The target is a DUF721 domain-containing protein from Coxiellaceae.

Target sequence: MQTHDPKSIKQCFQSRSLRLIVQQVRKILAIEKCLNQILPTEIISHYRIVNISQKTLILQLENSALATRVYYLIPHLLEQFTKQKLIGIQKVQCKVCPDFHRVKI

Starting nanobody (VHH), numbered sequentially along the chain: QVQLVESGGGLVQAGGSLRLSCAASGFTLSRLSVYWYRQAPGKEREWVAAITGSLNLQEYADSVKGRFTISRDNAKNTVYLQMNSLKPEDTAVYYCYVFIGEDYWGQGTQVTVSA

Predicted structure:
Amino acid sequence: MQTHDPKSIKQCFQSRSLRLIVQQVRKILAIEKCLNQILPTEIISHYRIVNISQKTLILQLENSALATRVYYLIPHLLEQFTKQKLIGIQKVQCKVCPDFHRVKI
Amino acid sequence: QVQLVESGGGLVQAGGSLRLSCAASGFTLSRLSVYWYRQAPGKEREWVAAITGSLNLQEYADSVKGRFTISRDNAKNTVYLQMNSLKPEDTAVYYCYVFIGEDYWGQGTQVTVSA
Repeated sequence: MQTHDPKSIKQCFQSRSLRLIVQQVRKILAIEKCLNQILPTEIISHYRIVNISQKTLILQLENSALATRVYYLIPHLLEQFTKQKLIGIQKVQCKVCPDFHRVKI
Repeated sequence: QVQLVESGGGLVQAGGSLRLSCAASGFTLSRLSVYWYRQAPGKEREWVAAITGSLNLQEYADSVKGRFTISRDNAKNTVYLQMNSLKPEDTAVYYCYVFIGEDYWGQGTQVTVSA
């Protein structure tokens, strides 16, 4: 019987070497602080970072309306990431995940 | 109104343990990165630990790594700092902190570790 809960991303991070996990955590913290400075307050509690790999940031938004709003902000986000030089992010992708509230707009 | 309230501080002997709590009201912590800082008398406030809003990953300052553990209880809208193997050097006021477009600090809770 197939599992209903795709835990693979979380389990991957937790099972990887501690050094790699530690380096990613500091990067995640820096990216979240930068995002929370730029994104409108009503979006801050409605996104989540899914992955940071090969200079690509993947954001999960709870619905398509929020994903569209963040999509229009991506050029500004990338400018701010470049100015800070802390993060090294070159690309942002938005994914919609109905797991939050299972509500479509 | 956003408010953070720390608790759980006190006096403990070296080698002992304490658990600090950071409870939030006026907002939900479950998707926010939460940081613990501390400030010893006559010193600058320094970072101690953080838990990410995404993936609940933890990070620690080198001085506390292996002794302190940060965790989150979403049902209680609370973040904890479990402090084990305490040293006199850990004596400080401990603050929790979040950034939601601007800085939000709690009032702090005193931890005193006696020799």

All structures and binding outcomes here are computed predictions, and none comes from an experiment.

The first round makes L55T and L57F in the binder's CDR2, a pair predicted to be unfavorable for binding. In the starting design, L57 rests against target V25, while L55 only grazes target I28, I49 and V50. The variant has no reliable pose, so its new contacts cannot be read. A small polar threonine may suit those greasy neighbors poorly, or the phenylalanine may be too bulky, but the two effects cannot be separated. The starting design remains the incumbent, the best design so far.

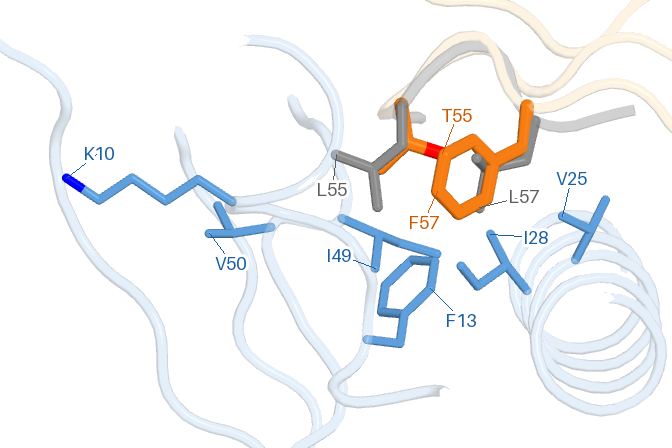
L55T and L57F near target V25, I28, I49 and V50, with old side chains in gray, new ones in orange and target residues in blue. The close-ups each come from a single predicted structure, whose polar contacts are dashed; the text follows the consensus of the predictions, so the two can differ.

In silico, L32M in CDR1 together with T52Y in CDR2 should lower affinity sharply. Binder T52 sits against I28 and L29 on a target helix, and binder L32 makes only glancing contact with target N36 and I44. Again no dependable pose emerges. Tyrosine is much larger than threonine and could crowd the helix, though the methionine may share the blame. Neither mutation is kept.

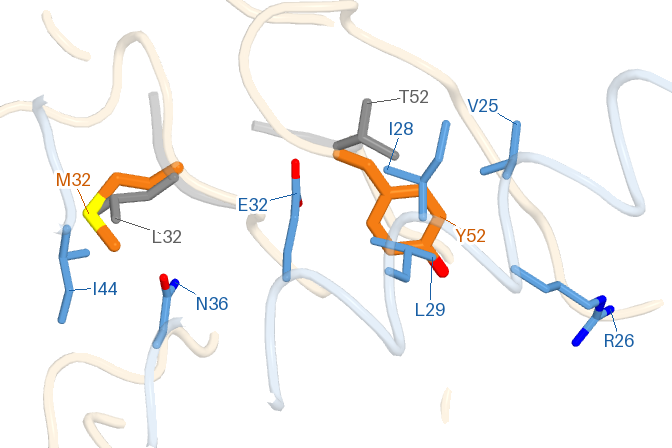
T52Y and L32M laid onto the earlier design's pose, near target I28, L29, E32, N36 and I44.

With L32D alone, the binder is expected to bind much less readily. The modelled complex is too uncertain to interpret, and the leucine's faint contacts with target N36 and I44 do not explain so large a loss. One possibility is that L32 supports the shape of its own loop, a job that a charged aspartate would do badly. The leucine stays.

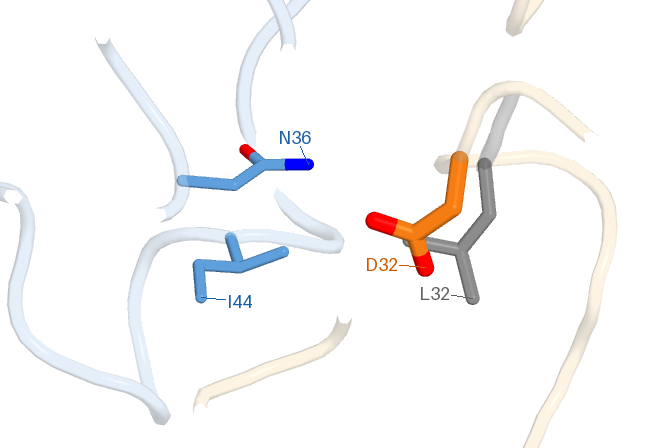
L32D laid onto the earlier design's pose, beside target N36 and I44.

The next mutation is G101R in CDR3, and the variant seems, by prediction, to bind more strongly than the incumbent. The binder's glycine offers only a backbone-to-backbone hydrogen bond with target N36. Arginine keeps that bond, adds hydrogen bonds to the backbone of target I38 and L39, and lies against target T41 and I44. Where a helix gives way to a loop, backbone carbonyls are often left without partners, and a long side chain tipped with hydrogen-bond donors is well suited to reach them. That is the likely source of the gain, and G101R joins the incumbent.

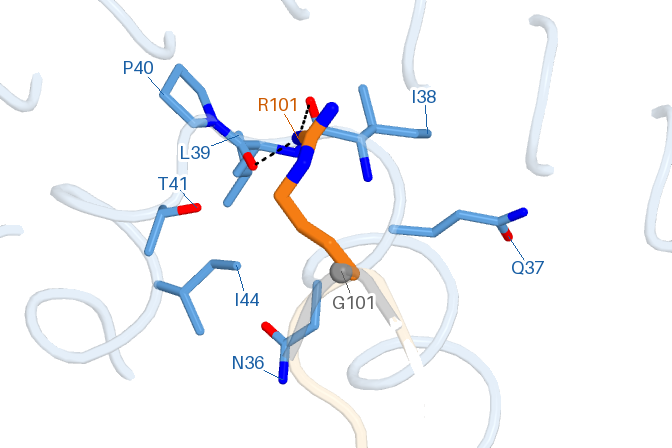
G101R beside the target stretch from N36 to T41, and I44.

If L57I is made in CDR2, predicted binding is poorer. The isoleucine still meets target V25 and even adds target I21. Elsewhere, however, binder A50 loses its contact with target L29, and binder E59 loses its salt bridge to target R26. Isoleucine branches closer to the backbone than leucine does, which may change how this part of the binder sits on the helix. A local gain can carry a cost farther away, and L57 is retained.

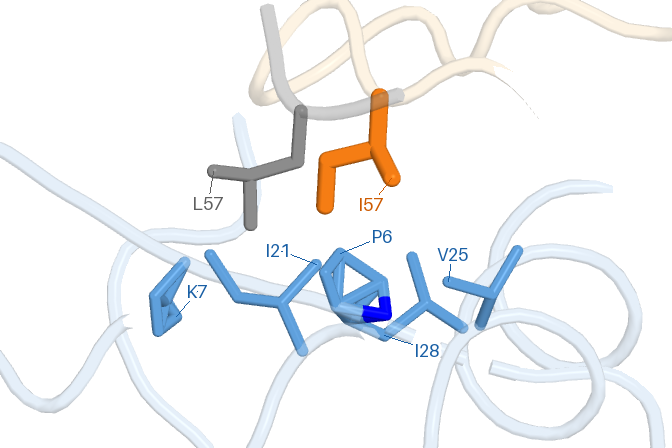
L57I with target I21, V25 and I28.

For the F99N variant, in CDR3, computed binding is weaker than the incumbent's. Binder F99 covers target K33, N36 and Q37, whereas asparagine leaves only a backbone hydrogen bond to N36. The hydrogen bond from binder Y97 to target K33 goes too, as does the packing of binder R31 on target S45. Although the three residues under position 99 are polar, their side chains have carbon stretches that a nonpolar partner can lie against, and asparagine apparently does this poorly. The mutation is dropped.

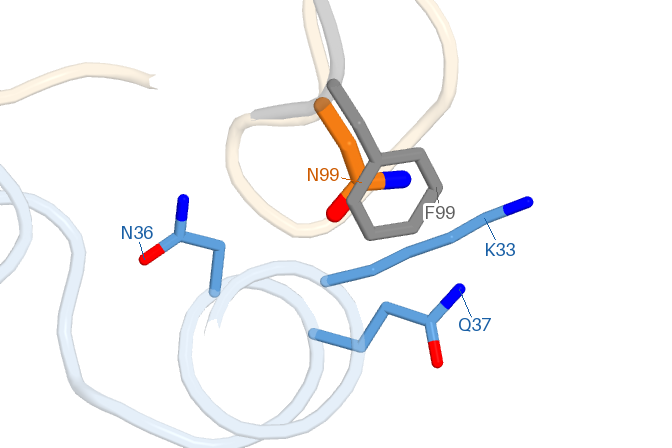
F99N facing target K33, N36 and Q37.

Combining S54N in CDR2 with R101K in CDR3 is predicted to be unfavorable. Binder S54 hydrogen-bonds to target E32 through both backbone and side chain. Asparagine loses both bonds, while keeping the contacts with target R48 and I49. Lysine at 101 still reaches the target backbone, now at Q37 as well, but its packing moves from T41 and I44 to Q37 and P40. The lost bonds to E32 are a plausible cause, though the lysine cannot be cleared. The incumbent stands.

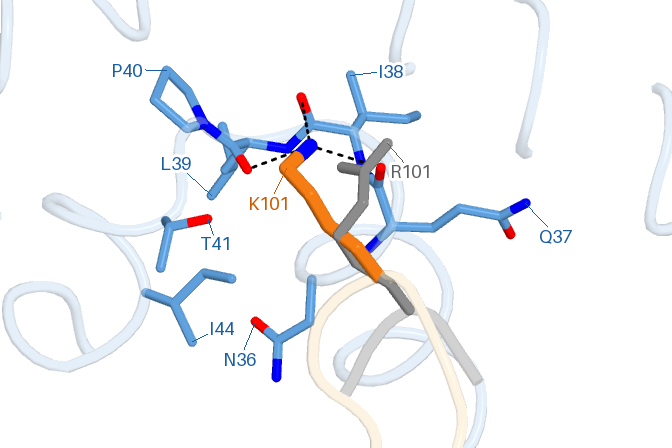
R101K alongside target N36 through T41, and I44.

In silico, R101L should lower affinity by a wide margin. No trustworthy pose is found for this variant. Leucine has no side-chain donors to replace the arginine's bonds to the backbone of target I38 and L39. Since glycine also lacks them and still gave a defined complex, the branched, greasy side chain may itself be unwelcome here. R101 is kept.

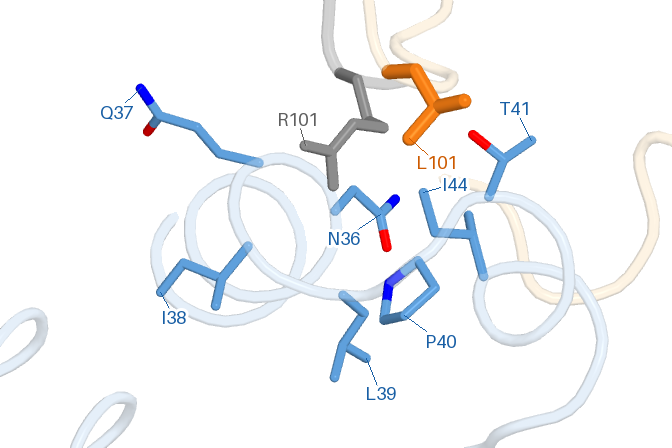
R101L laid onto the earlier design's pose, near target N36, I38, L39, T41 and I44.

Carrying I100Y and R101G in CDR3, the binder is expected to bind far less readily. The return to glycine gives up the arginine's added contacts, and the tyrosine replaces binder I100, which rests on target I44. The placement of the variant is unresolved. It differs from the starting design only by I100Y, which suggests that the large ring fits badly here. Both mutations are discarded.

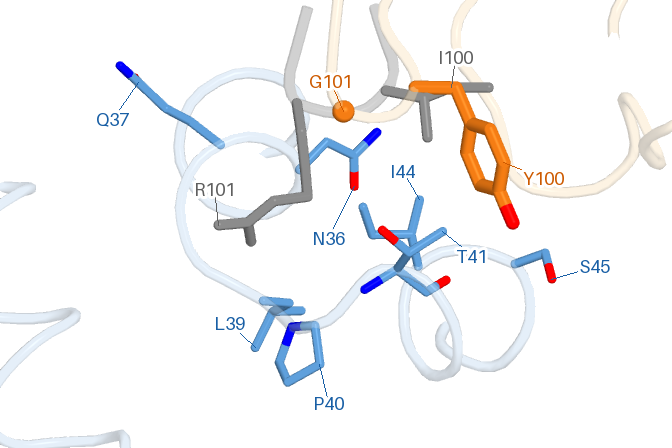
R101G and I100Y laid onto the earlier design's pose, near target N36, L39, T41, I44 and S45.

With Y35V in CDR1 and F99L in CDR3, the modelled variant appears to bind less strongly than the incumbent. V35 still touches target L29, but the pose shifts, and L99 now lies on target L29, E32 and K33, with a backbone hydrogen bond to N36. Binder R101 gains a hydrogen bond to target T41, and binder D103 a salt bridge to target K33. Meanwhile, binder A50 and T52 come off target L29, and binder G53 loses its backbone bond to target E32. The loosened CDR2 seems to outweigh the gains, though either mutation could have moved the pose. The pair is not adopted.

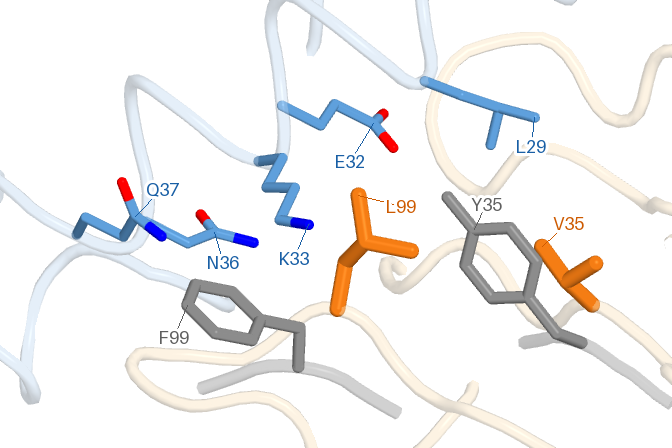
F99L and Y35V along target L29, E32, K33, N36 and Q37.

If S33D in CDR1 and F99Y in CDR3 are made together, predicted binding is much poorer. Binder S33 hydrogen-bonds to target E32, and aspartate replaces that bond with one negative charge pressed close to another. Y99 keeps target K33 and Q37 but lets go of N36, and the bond from binder Y97 to target K33 disappears. Charge repulsion is the most obvious suspect, although the tyrosine may contribute. The incumbent is unchanged.

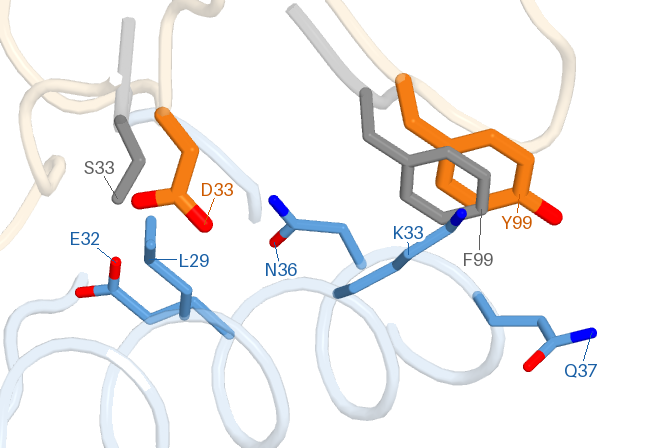
F99Y and S33D with target L29, E32, K33, N36 and Q37.

For the variant with R31N and S33N, both in CDR1, computed binding is weaker than the incumbent's. Binder R31 lies on target S45 and forms a salt bridge with target E62, although it also sits near the like-charged target R48. N31 trades all this for a hydrogen bond to the backbone of S45. N33 keeps the bond to target E32, packs against E32 and L29, and bonds to the L29 backbone. The lost salt bridge may matter, but the contacts give no clear explanation. Neither mutation goes forward.

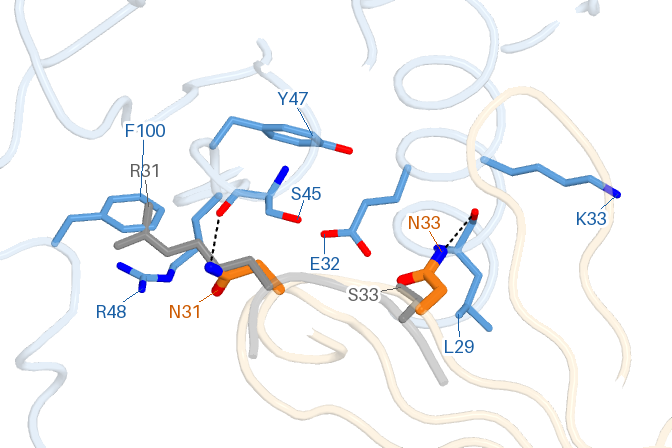
R31N and S33N among target L29, E32, S45, R48 and F100.

Pairing L55F with Q58A in CDR2 is predicted to be favorable for binding. Where leucine only skimmed target I28, I49 and V50, phenylalanine packs against all three, bridging the helix and the neighboring strand. Binder position 58 hardly reaches target V25 either before or after. The contacts point to the ring filling a hydrophobic patch, but no variant isolates it from Q58A. Both mutations enter the incumbent.

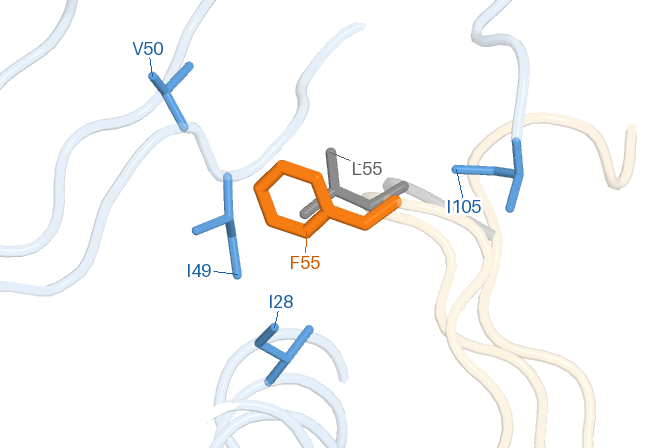
L55F beside target I28, I49, V50 and I105.

In silico, F99V in CDR3 should raise affinity. Valine covers the same target K33, N36 and Q37 with much less bulk. In CDR1, binder F27 gains contact with target T41, and binder R31 gains hydrogen bonds to target H101 and the backbone of target S45. Three contacts lapse: binder S33's bond to target E32, binder Y97's bond to target K33, and binder F55's packing on target I49. A compact nonpolar side chain may let CDR1 settle closer while preserving the packing that asparagine lost. F99V is carried forward.

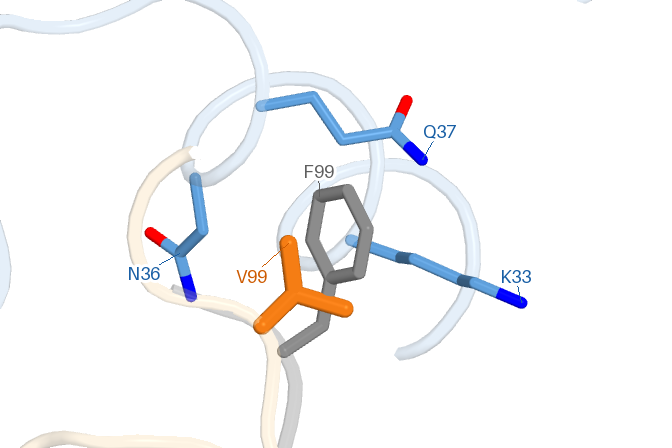
F99V against target K33, N36 and Q37.

Given T28L in CDR1 and T52L in CDR2, the binder is expected to bind much less readily. Binder T28 makes a backbone hydrogen bond to target S45, while leucine there holds no lasting contact. L52 touches target I28 and L29, just as threonine did. Binder S33 and Y97 recover their hydrogen bonds, but binder F27 leaves target T41 and I44, and binder R31 loses its bond to the S45 backbone. CDR1 appears to peel away, whether through the local mutation or the extra bulk at 52. Both threonines stay.

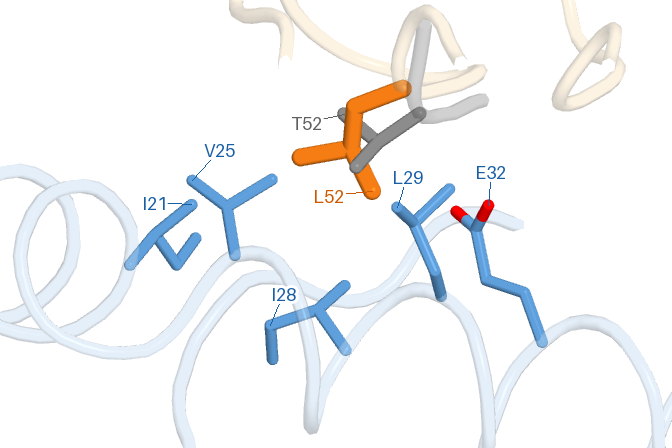
T52L near target I21, V25, I28, L29 and E32.

The A58T variant, in CDR2, seems by prediction to bind about as strongly as the incumbent. Like alanine, threonine only brushes target V25. Binder Y97 regains its hydrogen bond to target K33 without evident benefit. Position 58 appears peripheral, which fits the idea that F55 drove the earlier gain. The incumbent keeps A58.

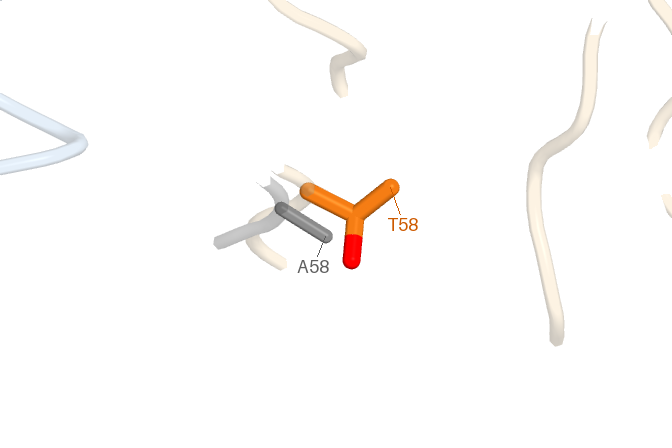
A58T, with no target residue close enough to be drawn.

The best design overall carries L55F, Q58A, F99V and G101R. It has a confidently modelled interface and is predicted to bind far better than the starting nanobody.

Final sequence: QVQLVESGGGLVQAGGSLRLSCAASGFTLSRLSVYWYRQAPGKEREWVAAITGSFNLAEYADSVKGRFTISRDNAKNTVYLQMNSLKPEDTAVYYCYVVIREDYWGQGTQVTVSA

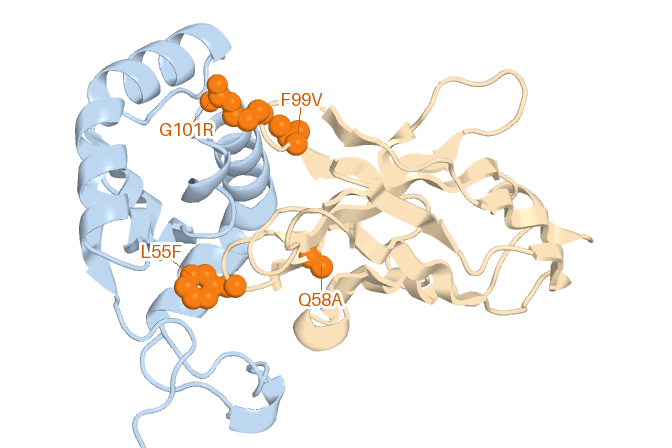
The whole final complex, with the target in pale blue, the binder in pale orange and side chains that differ from the start as orange spheres.

The predictions favor a binder whose CDR2 fits closely along the target's helical face, with T52 on target I28 and L29, L57 on target I21, V22 and V25, and an aromatic F55, which in the final model meets target L18, R48 and V50. Polar contacts secure this region: binder G53 and S54 hydrogen-bond to target E32, and binder E59 pairs with target R26. In CDR3, the models prefer a compact nonpolar residue at 99, over target K33, N36 and Q37, and an arginine at 101 to bond with the backbone of target I38 and L39. In CDR1, they favor keeping F27, T28 and R31 around target S45.

The same predictions argue against aspartate at binder position 32, isoleucine at 57, asparagine at 99 and leucine at 101, each tested singly. On evidence from paired mutations, they also discourage a negative charge at 33 beside target E32, larger side chains at 52 and 100, and changes that pull CDR2 off target L29 and E32 or CDR1 off target S45.